Engineer: What is the target?

Analyst: Immunity protein 51 of a polymorphic toxin system from Cohnella herbarum, possibly just one domain. The site is a face of beta strands and its neighbouring loops. Every structure and binding effect here is computed, not measured.

Engineer: The target sequence is: MNKEGTSDKVITSTQKYAPSPDAESLLPFKWVVHANSVSLILSVGSYKNEVFAERADEGFEGNGYEWGSLAAIFIEEIMPELAAQIQFEPKASMFCAYSTDGEALERFALGFKAACEDDALIRDLFSRAELD

The starting 69-residue minibinder is: QLLEEYKDYVMIFIAYLIPLGVDYFLEGKDFKDFFREYYGDEFSEEELEELYKIYRKTFIDGDEEARRQ

Predicted complex (target, then binder):
Amino acid sequence: MNKEGTSDKVITSTQKYAPSPDAESLLPFKWVVHANSVSLILSVGSYKNEVFAERADEGFEGNGYEWGSLAAIFIEEIMPELAAQIQFEPKASMFCAYSTDGEALERFALGFKAACEDDALIRDLFSRAELD
Amino acid sequence: QLLEEYKDYVMIFIAYLIPLGVDYFLEGKDFKDFFREYYGDEFSEEELEELYKIYRKTFIDGDEEARRQ
Repeated sequence: MNKEGTSDKVITSTQKYAPSPDAESLLPFKWVVHANSVSLILSVGSYKNEVFAERADEGFEGNGYEWGSLAAIFIEEIMPELAAQIQFEPKASMFCAYSTDGEALERFALGFKAACEDDALIRDLFSRAELD
Repeated sequence: QLLEEYKDYVMIFIAYLIPLGVDYFLEGKDFKDFFREYYGDEFSEEELEELYKIYRKTFIDGDEEARRQ
């Protein structure tokens, strides 16, 4: 238990978040910490775009919604115990996974990053993604 | 040189808004006011305008998906 007995003073906006000490290992994903939640985010359009490009004739373009679909498949098949704790809110240019459970999101972040770096695994998972 | 840093500032700000349930686009003045409140007085009006353009690209590009409902 950390000792927090000195003060509950208002914290400036520049101190509302800090990267995890392991943030470099998650790059290009970024780890964002807020008072009541944590987020894993990615600016899409570069990292592993070749995976999405293999299905470009189906309409995949590597956007944040498609990254969200891929991450959901990863949770369902690889880490299903995390499904209740991880939420997604993608944007066209941005992948976002967030949780109020920092331990759960950290396990997701490390697992998903490792899956993305495993070319055979990530392509296999992506093969089951649907556009709708 | 500062463009990549600005993208990070915007994405971190969006990541802050998402858990708070902000499910609408902040228009120019509202964006600048909330952004300034979150980050403090670190940015000039010109810099805030550039940050707002990046924010619109990130959020507005997702508008196409919302219209498909």

Its first helix lies across those strands. The first step pairs I12T and A15L, where Ile12 touches target Val32 and Ala15 touches target Ile41. Any binding benefit?

Analyst: None. It's a large predicted liability, with no reliable bound arrangement. Threonine offers less hydrophobic surface and leucine needs more room, but this step cannot separate their effects.

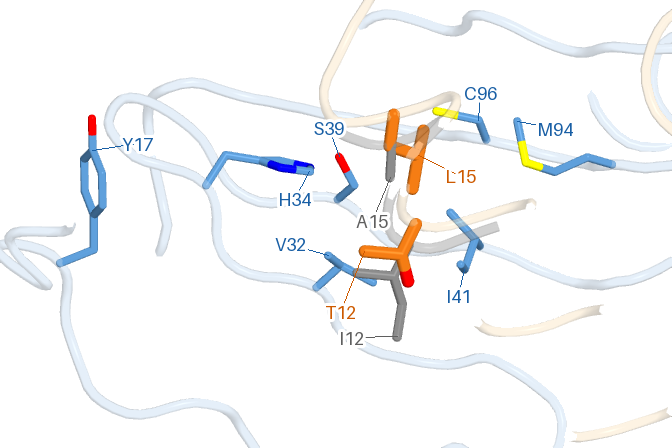
I12T and A15L near target Val32 and Ile41, with old side chains gray, new ones orange and target residues blue. Here and below, any dashes link polar atoms that lie close in one sampled model; the text follows the consensus of the predictions, so the two can differ.

Engineer: Binder Met11 rests on target Ile41, Ser43 and Met94. Characterise the outcome of M11N.

Analyst: Greatly impaired binding is predicted. Asn11 hydrogen-bonds to Ser43 and keeps Met94, but leaves Ile41, and the binder shifts. A polar bond probably cannot replace methionine's long, nonpolar reach.

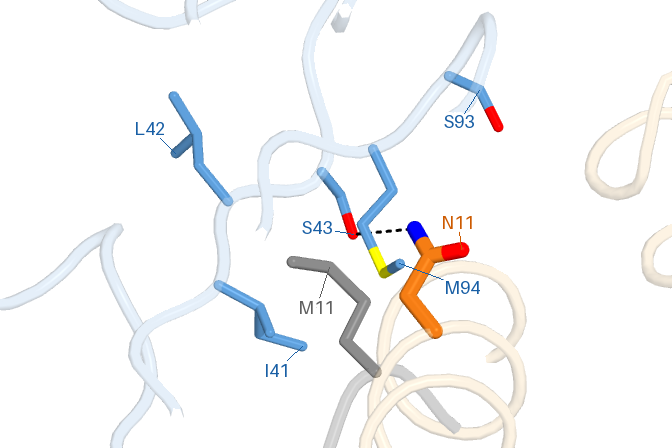
M11N beside target Ile41, Ser43 and Met94.

Engineer: After A15L alone, replacing the alanine against target Ile41, does the binder bind more or less avidly?

Analyst: Less avidly, as modelled. Leu15 also reaches target Val32, His34, Ser39 and Cys96, but binder residues 16, 18 and 19 each lose a contact. Its bulk may displace the helix. The pair fared worse still, suggesting I12T adds harm.

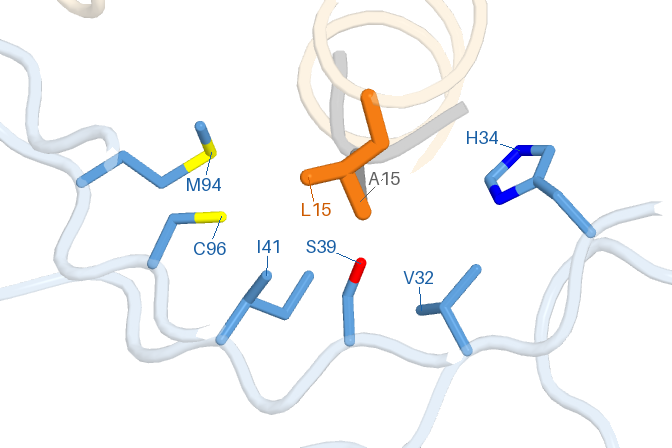
A15L among target Val32, His34, Ser39, Ile41 and Cys96.

Engineer: Asp63, in the binder's third helix, has no steady partner on the target. With D63E, is binding tightened or loosened?

Analyst: Tightened, by the prediction, so this becomes the running best. The binder resettles: its Asp23 meets target Glu89 and Lys91, and its Thr58 forms a backbone hydrogen bond with target Ala92. Glu63 itself has no lasting contact, so the cause is unclear.

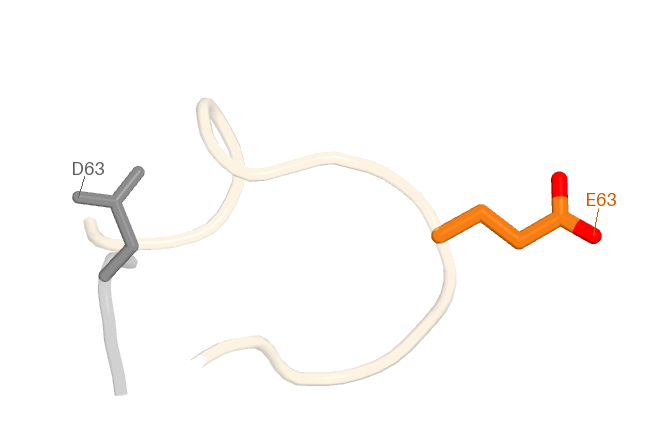
D63E, with the old binder laid onto the new pose and no target residue close enough to draw.

Engineer: Binder Met11 now touches target Ser43 and Met94, while Glu47 forms a salt bridge with target Lys9. Any benefit from M11N with E47D?

Analyst: None. The pair is a major predicted liability. Asn11 again bonds to Ser43, and the shorter Asp47 loses the bridge. M11N was very costly alone, so it may account for much of this.

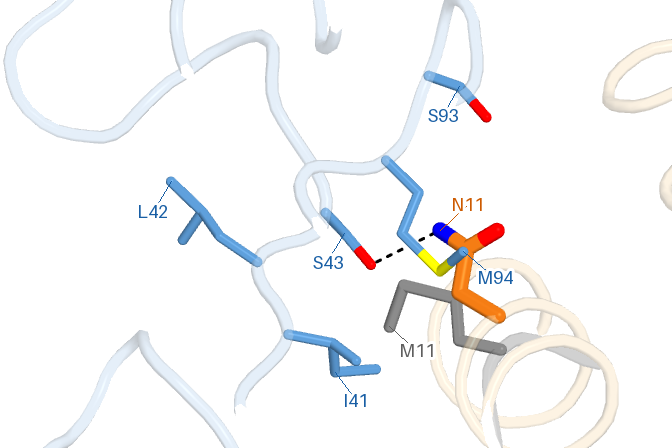
M11N near target Ile41, Ser43 and Met94.

Engineer: Binder Tyr38 packs against and hydrogen-bonds to target His34, while Lys57 grazes target Ser93. Characterise Y38I with K57A.

Analyst: Impaired binding, as computed. Ile38, with neither ring nor hydroxyl, loses His34, while Ala57 still grazes Ser93. The tyrosine is the likelier loss, though neither mutation is isolated.

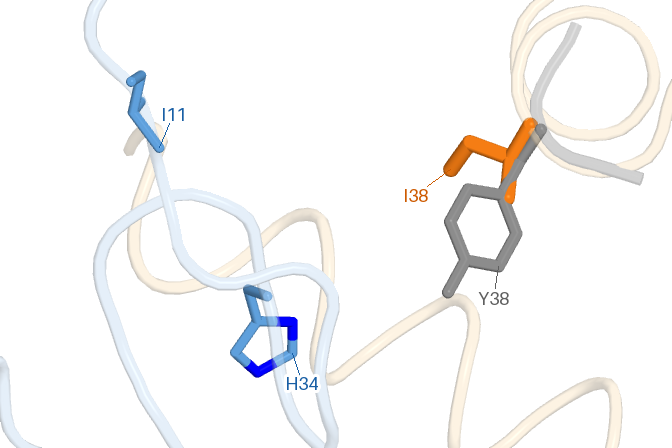
Y38I with target Ile11 and His34.

Engineer: Binder Ile14 sits on target Met94. After I14F, is binding more or less avid?

Analyst: Much less avid, the prediction says. Phe14 adds target Lys91, but binder Thr58 loses its backbone bonds to target Ala92 and Ser93. The ring seems to wedge that loop and the third helix apart.

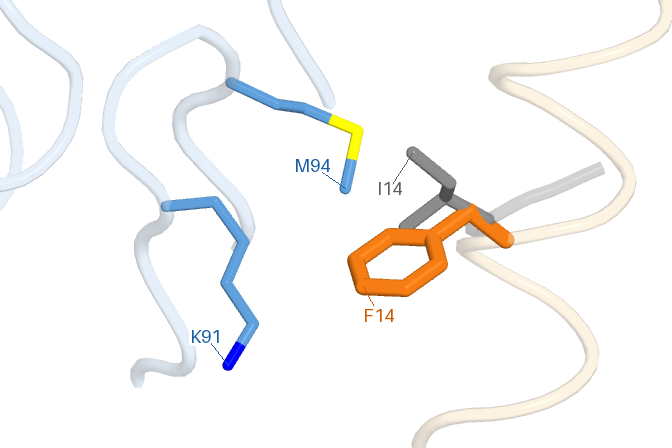
I14F beside target Lys91 and Met94.

Engineer: Binder Pro19 lies against target Ser37 and Tyr98. Does P19T tighten or loosen binding?

Analyst: Seemingly neither, in the model, so proline stays. Thr19 moves to target His34, which binder Tyr16 and Tyr38 stop packing against. The gains and losses may cancel.

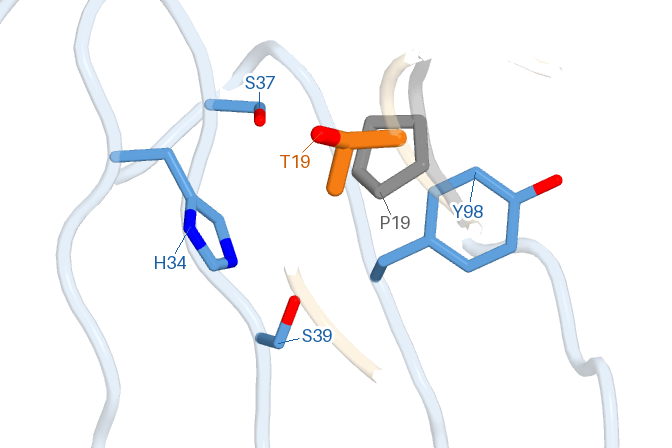
P19T among target His34, Ser37 and Tyr98.

Engineer: Any benefit from P19I, replacing that same proline, with E42F, where binder Glu42 has a backbone hydrogen bond to target Lys9?

Analyst: No, a predicted liability. Ile19 touches target His34 and Tyr98, but Phe42 has no steady partner, and binder Asp23 leaves target Glu89 and Lys91. Either larger side chain could be moving the binder.

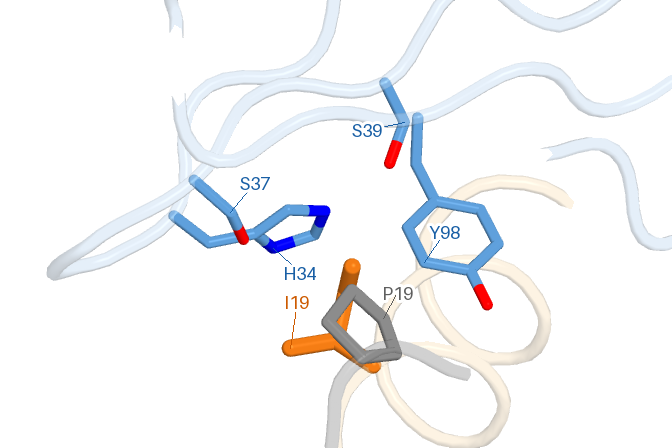
P19I near target His34, Ser37 and Tyr98.

Engineer: Binder Ala15 touches target Ile41, and Tyr16 touches target His34. Characterise A15V with Y16I.

Analyst: Predicted binding is impaired. Ile16 keeps His34, and Val15 meets target Val32, Ser39, Met94 and Cys96. As with leucine at 15, binder Ile18 loses Cys96. That suggests crowding, though Y16I may contribute.

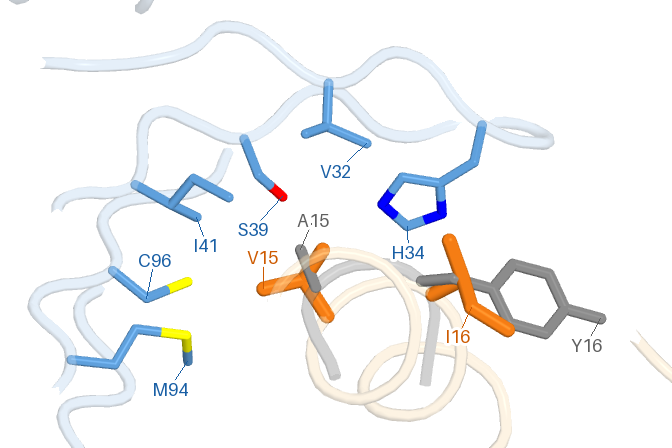
A15V and Y16I over target Val32, His34, Ile41 and Cys96.

Engineer: Phe43, in a binder loop, leans on target Lys9. After F43N, is binding more or less avid?

Analyst: Apparently neither; computed binding is about unchanged, and the mutation is left behind. Asn43 loses Lys9, while binder Ile14 picks up target Lys91. The loop contact may matter little.

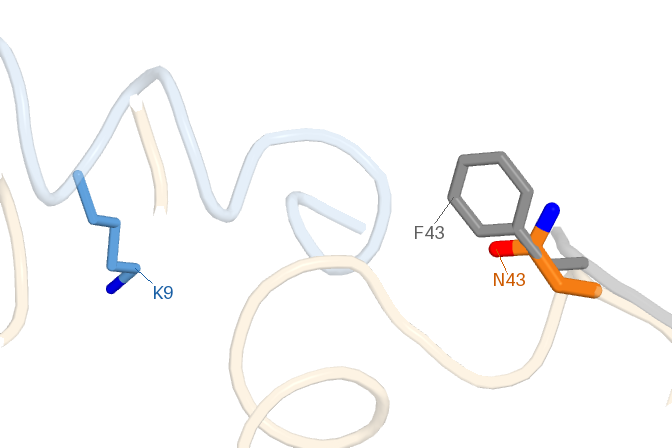
F43N near target Lys9.

Engineer: Binder Ile14 rests on target Met94, and Gly62 has no steady contact. With I14V and G62A, is binding tightened or loosened?

Analyst: Tightened, as predicted, and both enter the running best. Val14 keeps Met94, and Ala62 brushes target Ala92 and Ser93. Binder Lys7, Ile18 and Phe59 gain target Ser43, Lys91 and Met94 respectively, although Asp23 and Tyr38 lose contacts. Valine may allow closer seating and alanine may steady the helix, but the credit cannot be divided.

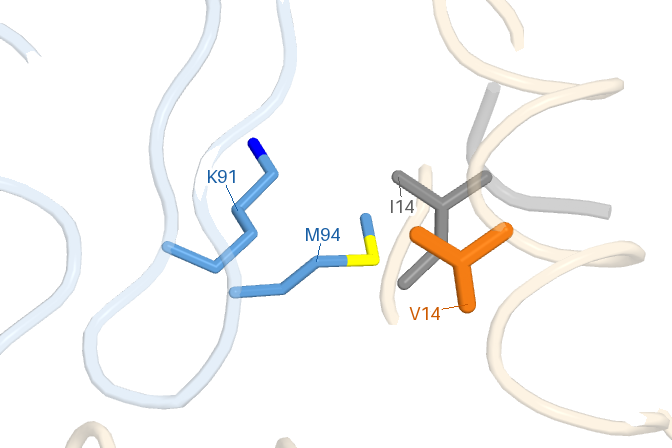
I14V beside target Lys91 and Met94.

Engineer: Binder Leu20 has no regular target contact, and Ala62 just brushes that target loop. Any benefit from L20F with A62Y?

Analyst: None. Predicted binding is far weaker. Tyr62 presses on target Ala92 and Ser93, Phe20 finds no partner, and binder Pro19 loses target Ser37. Tyrosine may be too large, or phenylalanine may disturb the binder's own packing.

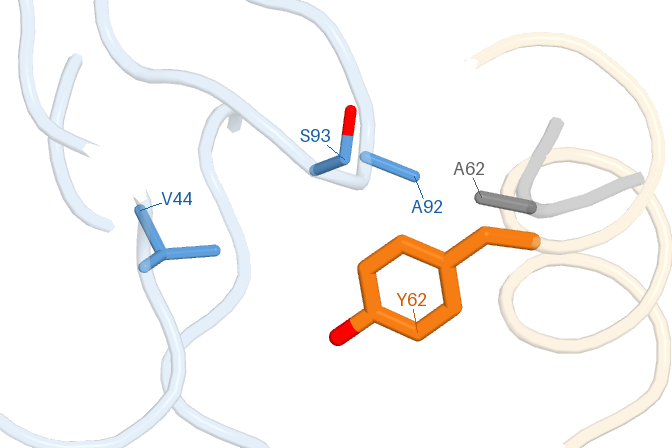
A62Y next to target Val44, Ala92 and Ser93.

Engineer: Binder Glu65 makes no lasting target contact. Characterise E65R.

Analyst: Essentially unchanged binding is predicted, so glutamate stays. Arg65 has no partner either, which probably explains why reversing the charge does so little.

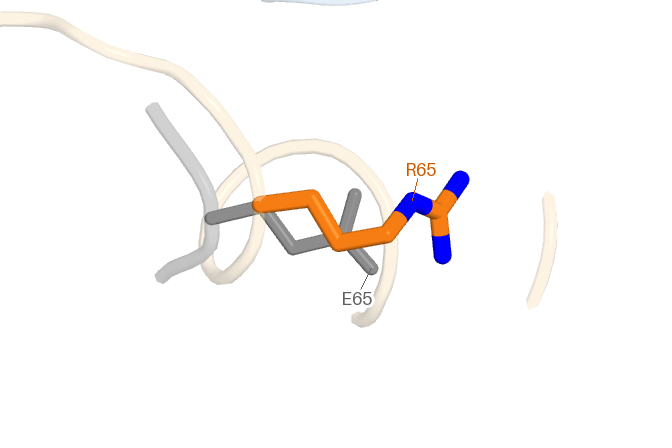
E65R, with no target residue near enough to draw.

Engineer: Binder Pro19 touches target Ser37 and Tyr98, and Ala66 skims target Ala92. After P19V with A66V, is binding more or less avid?

Analyst: More avid, by the prediction, and both join the running best. Val19 packs against target His34 and Tyr98, and Val66 against Ala92, while binder Tyr16 eases off His34. The valines may fill small gaps, but isoleucine at 19 made the same contacts in a losing pair, so neither gets sole credit.

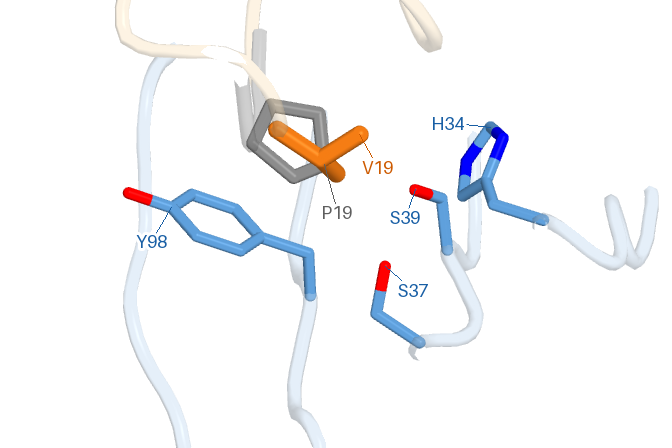
P19V among target His34, Ser37 and Tyr98.

Engineer: Binder Tyr16 now only grazes target His34, and Thr58 has a backbone hydrogen bond to target Ser93. Do Y16D and T58S tighten or loosen binding?

Analyst: They loosen it sharply in the model, leaving no dependable bound arrangement. The old contacts hardly explain that. A charge near the hydrophobic face, or poorer packing within the binder, could be responsible.

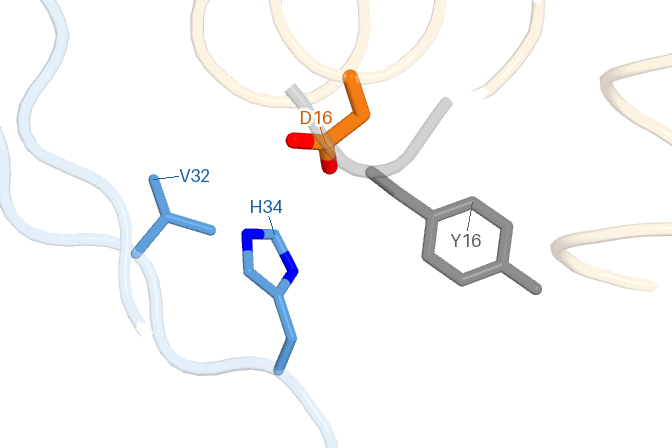
Y16D near target Val32 and His34, with the variant laid onto the earlier design's pose.

Engineer: Binder Lys7 hydrogen-bonds to target Ser43, and Ile12 touches target Val32. Any benefit from K7L with I12Y?

Analyst: No predicted benefit or harm, so neither is kept. Leu7 cannot make that bond, while Tyr12 spreads over target Lys30, Val32 and Ile41. The extra packing may offset the loss.

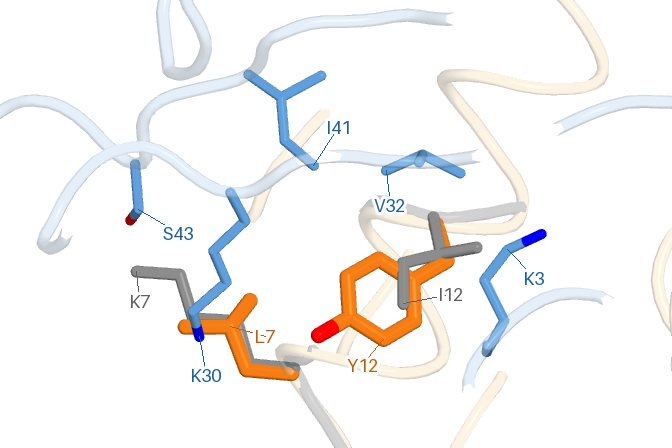
K7L and I12Y near target Lys30, Val32, Ile41 and Ser43, with the old binder laid onto the new pose.

Engineer: Which design is best overall?

Analyst: The one carrying I14V, P19V, G62A, D63E and A66V. It is predicted to bind far better than the start, with a confidently modelled interface. Its sequence is: QLLEEYKDYVMIFVAYLIVLGVDYFLEGKDFKDFFREYYGDEFSEEELEELYKIYRKTFIDAEEEVRRQ

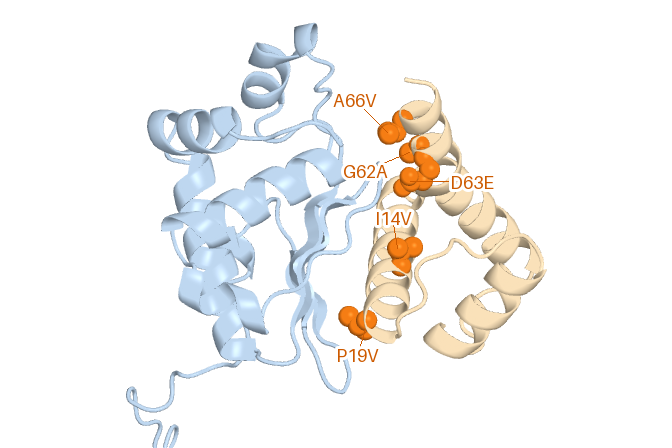
The final complex, with the target pale blue, the binder pale orange and the changed side chains as orange spheres.

Engineer: What does this target want from a binder?

Analyst: The predictions favor a close-fitting hydrophobic first helix. Binder Met11 covers target Ile41, Ser43 and Met94, and Ile12 covers Val32. Position 14 suits a compact branched residue against Met94, and 15 does best as alanine. Binder Ile18 spans target Glu89, Lys91, Cys96 and Tyr98, while Val19 meets His34 and Tyr98. At the polar edge, binder Asp8 pairs with target Lys30, and Lys7 with Ser43.

The third helix holds the target's loop around Ala92. Binder Thr58 makes a backbone bond to Ser93, Phe59 packs against Lys91 and Met94, and Val66 against Ala92. Binder Glu63 now hydrogen-bonds to target Tyr65 and the backbone of Ala92.

The predictions disfavor asparagine at 11, phenylalanine at 14 and leucine at 15. Bulk at 62 and replacing Tyr16 or Tyr38 are suspect too, though seen only in pairs. Modest changes in size fare best here, and a larger side chain's extra contacts often cost others elsewhere.